Side-chain swaps in a nanobody against a Flavobacterium DUF5666 protein

The target is a DUF5666 domain-containing protein from Flavobacterium, and the sequence shown may be just one domain of it. The site consists mostly of loops, with one helix and one strand contributing at its edges.

Target: MKKVLVLLVFFAFAETFAQDTISTKVITNFIGKDKFVKGKVVGVRKSTETNLITLNIDVAFPNNIFSVVVSEKLLNRLKIDYNKLKDKNIVVKGVIVNGKESGGLPSIINPQKFAIVK

Starting nanobody: EVQLVESGGGLVRAGGSLRLSCAASLRTRNVNILGMGWFRQDPGKEREFVAAIGWRGSDTSYPDSVKGRFTISKDNARNAVYLQMNNLKPEDTAVYYCAVRMLNLRSPEITHYWGQGTQVTVSS

Numbering runs sequentially along each chain and follows no antibody scheme. The main target loops span Phe61 to Ile65 and Asn98 to Pro106, joined by helical Thr28 and strand residue Arg45. All structures are computed, and each change in binding reflects how a structure prediction model rates that mutant's interface, with nothing measured. Every swap is in the binder, and each mutant is compared with the parent, the best design so far.

What does p.Arg56Gln/p.Leu103Asn/p.Ile110Arg do? In the parent, CDR2's Arg56 rests on target Gly103, while in CDR3, Leu103 lies against target Asn98 and Pro106, and Ile110 against target Ile65.

Prediction: The mutant scores far below the parent, and no reliable pose emerges. Making two hydrophobic contacts polar may be costly, though no single swap can be blamed.

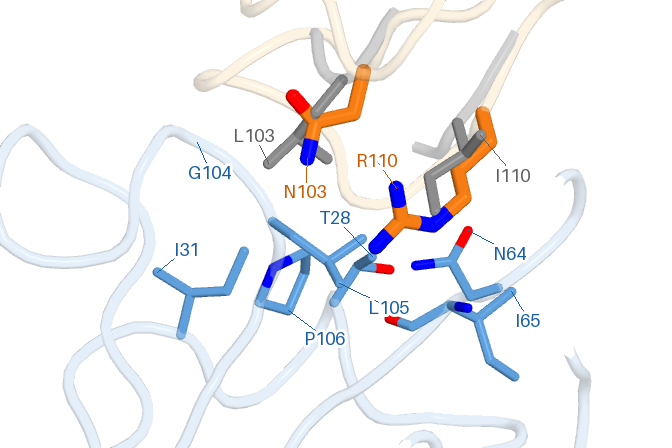
Binder p.Leu103Asn/p.Ile110Arg overlaid on the parent's pose near target Thr28, Ile65 and Pro106, with old side chains gray, new ones orange and target residues blue. Each close-up shows one of several predicted models, with close polar atoms joined by dashes; a bond that most other predictions lack is treated as absent in the text.

How does p.Gly54Tyr/p.Arg101Leu/p.Leu105Phe fare? Gly54 in CDR2 grazes target Phe61. In CDR3, Arg101 hydrogen-bonds to the backbone of target Pro62, Asn63 and Asn64, and Leu105 brushes target Asn98.

Prediction: It is a much poorer predicted binder, with no dependable placement. Leucine's side chain cannot donate arginine's hydrogen bonds, but the two new rings could also contribute.

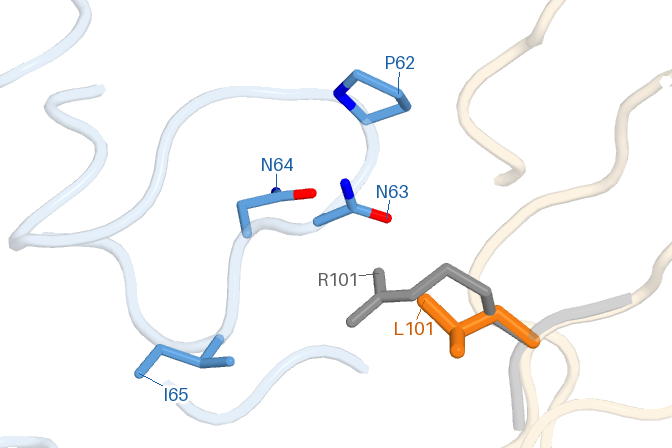
Binder p.Arg101Leu overlaid on the parent's pose beside target Pro62 to Ile65.

What about p.Leu105Tyr alone, at the leucine that just reaches target Asn98?

Prediction: The swap is computed to be unfavorable. Tyrosine packs more fully against Asn98, so the contacts do not explain the decline. Leucine may better suit the shape of CDR3.

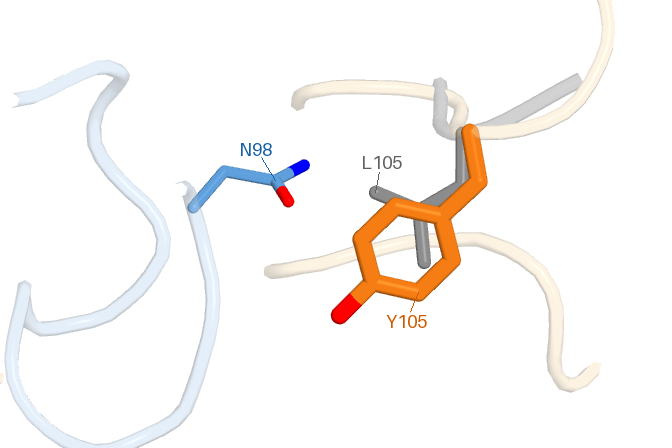
Binder p.Leu105Tyr next to target Asn98.

What follows from p.Arg101His? The parent's arginine packs against target Asn63 and bonds to the backbone of that loop.

Prediction: This mutant underperforms badly in silico, leaving its pose uncertain. Histidine can form hydrogen bonds, but it is shorter and mostly neutral, and probably cannot reach several backbone carbonyls as a guanidinium group can.

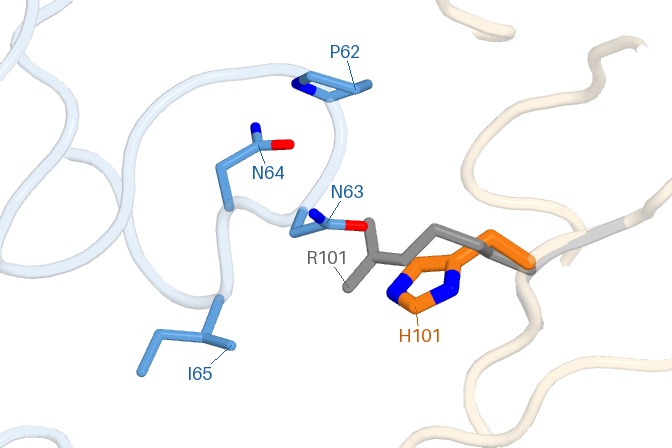
Binder p.Arg101His overlaid on the parent's pose beside target Pro62 to Ile65.

How does p.Leu105Lys compare, given leucine's light touch on target Asn98?

Prediction: It is predicted to be very harmful, and the model finds no convincing pose. With both lysine and tyrosine falling short, leucine's branched, nonpolar shape seems to matter more than its slim target contact suggests.

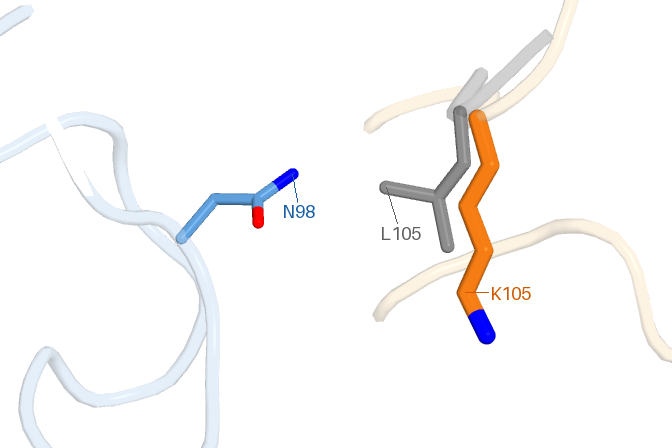
Binder p.Leu105Lys with target Asn98.

What is the effect of p.Asp59Gln/p.Ser61Trp/p.Pro108Ser? In CDR2, Asp59 forms a salt bridge with target Arg45, and both it and Ser61 lean on target Phe61. Pro108 in CDR3 sits against target Thr28 and makes a backbone hydrogen bond to it.

Prediction: The trio is computed to be strongly unfavorable, without a trustworthy pose. Lost charge pairing, crowding at Phe61 and a looser CDR3 are all plausible and cannot be separated here.

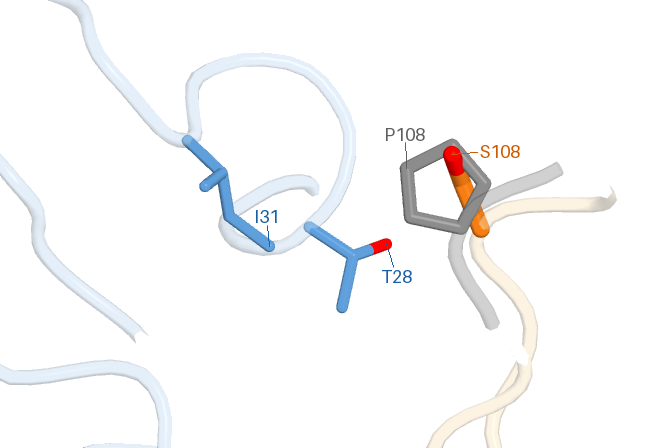
Binder p.Pro108Ser overlaid on the parent's pose near target Thr28 and Ile31.

Where does p.Asn32Tyr/p.Arg56Gln/p.Thr60Val land? CDR1's Asn32 hydrogen-bonds to the backbone of target Asn98 and Gly104. Arg56 rests on target Gly103, and Thr60 in CDR2 skims target Phe61.

Prediction: It scores below the parent. Tyr32 packs against target Gly99 and Gly104 but makes neither hydrogen bond, while Gln56 and Val60 keep the old contacts. The missing bonds are the likeliest cause, although that swap is not tested alone.

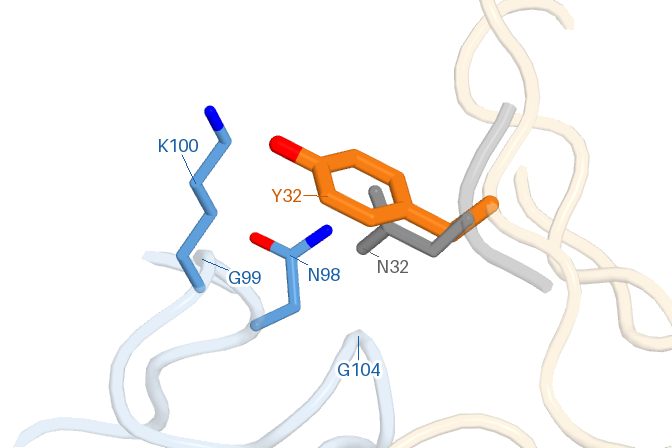
Binder p.Asn32Tyr among target Asn98, Gly99, Lys100 and Gly104.

What happens with p.Leu34Asp? This CDR1 leucine nestles against target Gly104 and Leu105.

Prediction: The mutant is a far poorer predicted binder and cannot be placed with confidence. Aspartate probably pays heavily for shedding water against a nonpolar patch that offers no opposite charge.

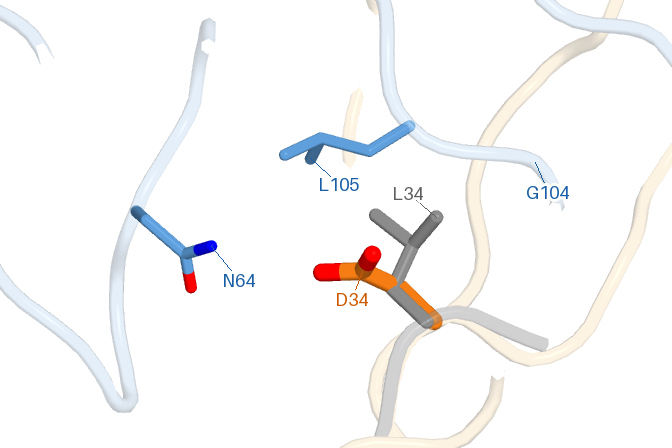
Binder p.Leu34Asp overlaid on the parent's pose near target Asn64, Gly104 and Leu105.

How does p.Leu34Trp/p.Gly54Leu/p.Leu103Asn perform? Binder Leu34 covers target Gly104 and Leu105, Gly54 grazes target Phe61, and Leu103 meets target Asn98 and Pro106.

Prediction: It underperforms by a wide margin in silico, with no settled pose. Tryptophan may be too bulky, leucine may crowd position 54, or asparagine may weaken the packing at 103.

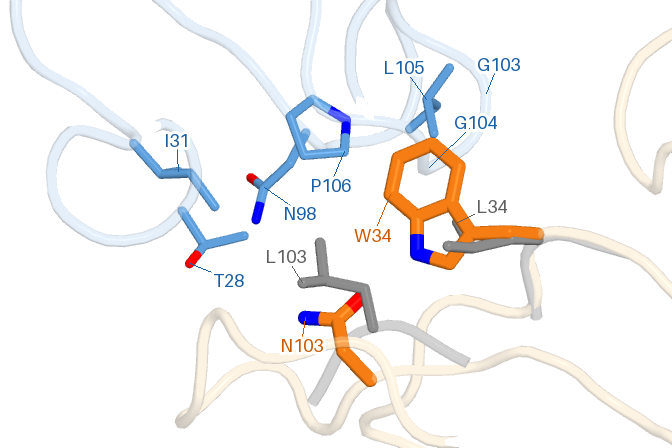
Binder p.Leu34Trp/p.Leu103Asn overlaid on the parent's pose near target Asn98 and Gly103 to Pro106.

What does p.Gly54Thr do by itself, where glycine scarcely meets target Phe61?

Prediction: The swap is predicted to be severely harmful. Threonine packs against Phe61, but binder Asp59 loses its own contact with that ring. Every mutant with a side chain here does poorly, suggesting that CDR2 needs the space or backbone freedom of glycine.

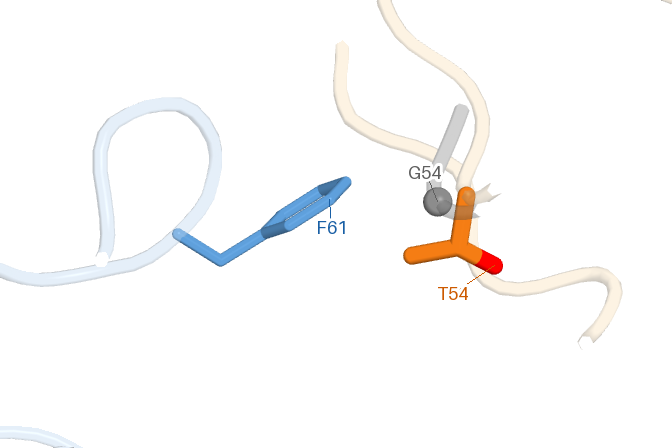
Binder p.Gly54Thr beside target Phe61.

What does p.Gly35Ala do at a CDR1 position with no lasting target contact?

Prediction: The mutant outperforms the parent in silico and becomes the new parent. Ala35 makes no lasting contact either, but binder Ala52 now packs against target Phe61. The methyl group may act indirectly, steadying the nanobody's binding face.

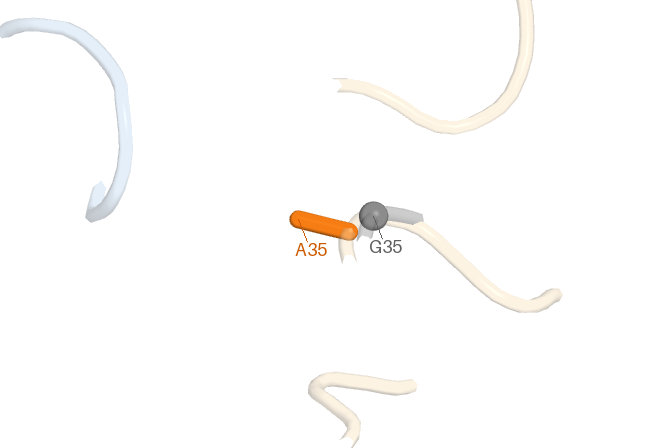
Binder p.Gly35Ala, with no target residue near enough to be drawn.

How does p.Asn32Ser/p.Ser61Asp/p.Arg101Pro turn out? In this parent, Asn32 bonds to the backbone of target Asn98 and Gly104, Ser61 lies against target Phe61, and Arg101 bonds to the backbone of target Asn63 and Asn64.

Prediction: It scores far below the parent and yields no credible pose. Proline cannot supply arginine's bonds, consistent with the histidine result, though a shorter side chain at 32 or a charge beside Phe61 may add to the damage.

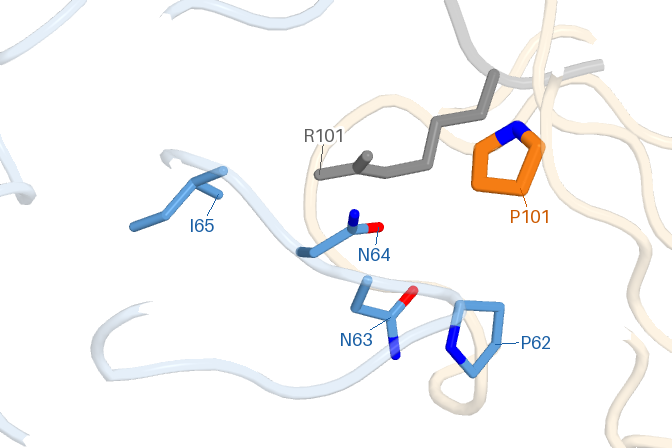
Binder p.Arg101Pro overlaid on the parent's pose beside target Pro62 to Ile65.

What comes of p.Arg56Ser/p.Gly57Asn/p.Thr111Lys? Arg56 rests on target Gly103, whereas Gly57 in CDR2 and Thr111 in CDR3 have no consistent target contact.

Prediction: This is a better predicted binder, and all three swaps carry forward. Ser56 keeps the Gly103 contact, Asn57 brushes target Arg45, and Lys111 has no steady partner. Removing a positive charge near target Arg45 and Lys100 might help, but no swap is isolated and the contacts explain little.

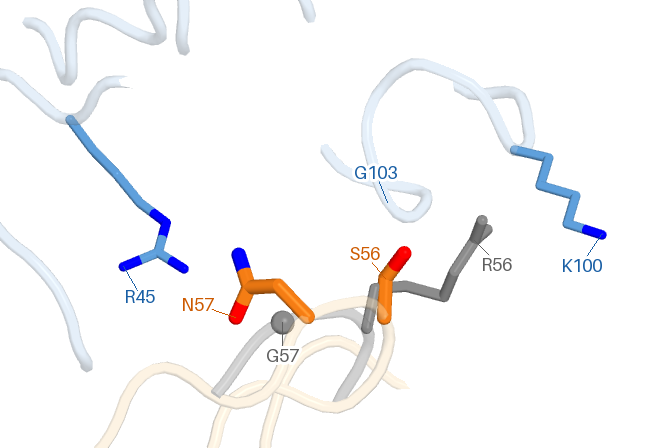
Binder p.Arg56Ser/p.Gly57Asn near target Arg45, Lys100 and Gly103.

What about p.His112Trp? The CDR3 histidine only just reaches target Asn63.

Prediction: The swap is predicted to be helpful and joins the parent. Trp112 packs against target Pro62 and hydrogen-bonds to Asn63, and binder Ile110 gains contact with target Pro106. The indole likely suits this spot by offering both a broad face for proline and a hydrogen-bond donor.

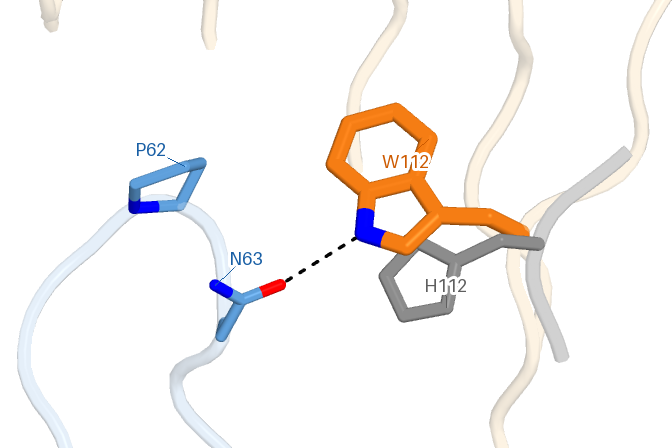
Binder p.His112Trp beside target Pro62 and Asn63.

How does p.Ala35Leu/p.Asp59Ala/p.Leu103Phe compare? Ala35 now skims target Phe61, Asp59 pairs with target Arg45 and leans on Phe61, and Leu103 fits against target Ile31, Asn98 and Pro106.

Prediction: The set is computed to be highly unfavorable. Leu35 packs against Phe61, Ala59 retains only a faint touch on Arg45, and Phe103 meets target Thr28 and Pro106. Binder Asn32 also loses its bond to Gly104, and Ala52 its contact with Pro62. The broken salt bridge and a bulk-driven shift may both contribute.

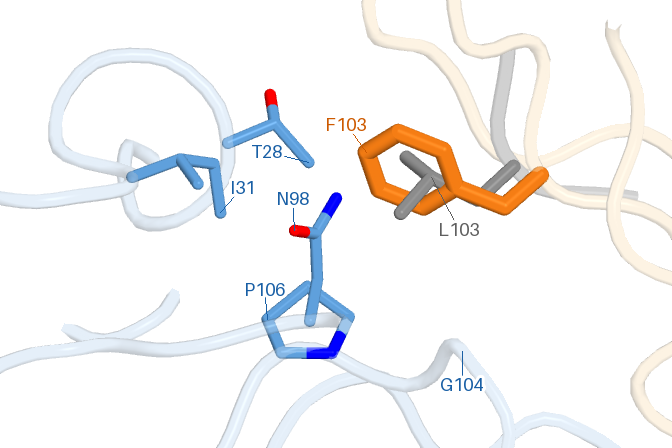
Binder p.Leu103Phe among target Thr28, Ile31, Asn98 and Pro106.

What does p.Ser56Asp do, with serine now making only light contact with target Gly103?

Prediction: It is predicted to be harmless, scoring about level with the parent, so serine stays. Aspartate packs against Gly103 without forming a salt bridge. The position appears tolerant, and negative charge brings no evident benefit.

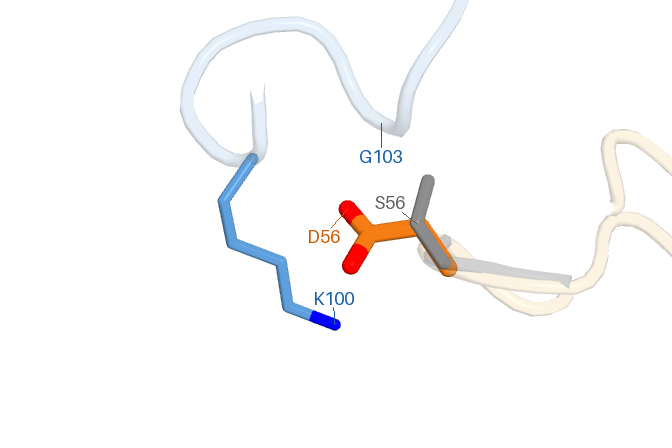
Binder p.Ser56Asp near target Lys100 and Gly103.

The best design overall carries p.Gly35Ala/p.Arg56Ser/p.Gly57Asn/p.Thr111Lys/p.His112Trp. It is a far better predicted binder than the starting nanobody, and its interface is modelled with confidence.

Final nanobody: EVQLVESGGGLVRAGGSLRLSCAASLRTRNVNILAMGWFRQDPGKEREFVAAIGWSNSDTSYPDSVKGRFTISKDNARNAVYLQMNNLKPEDTAVYYCAVRMLNLRSPEIKWYWGQGTQVTVSS

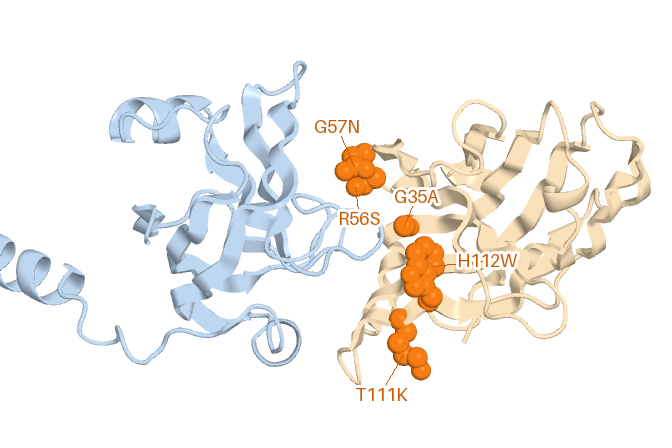
The whole final complex, with the target pale blue, the binder pale orange and side chains that differ from the start as orange spheres.

For this target, the predictions favor polar side chains that reach exposed loop backbone: binder Arg101 at target Asn63 and Asn64, and binder Asn32 at target Asn98 and Gly104. They favor medium-sized hydrophobic residues alongside, with binder Leu34 on target Gly104 and Leu105, and binder Leu103 on target Ile31, Asn98 and Pro106. Target Phe61 and Pro62 are cradled by binder Phe49, Ala52, Ser61 and Trp112, whose indole also bonds to Asn63. Binder Asp59 supplies the acid for target Arg45, while Pro108 and Ile110 cover target Thr28. The evidence is firmest for Leu34, Arg101 and Trp112, each tested by a single swap.

The predictions also favor alanine at binder position 35, glycine at 54 and leucine at 105, despite their meagre contacts, while 56 accepts serine or aspartate. They argue against charge at 34 or 105, replacing Arg101, and adding a side chain at 54. Extra packing is no guarantee of a predicted gain, especially when it displaces a hydrogen bond or a neighbor's contact.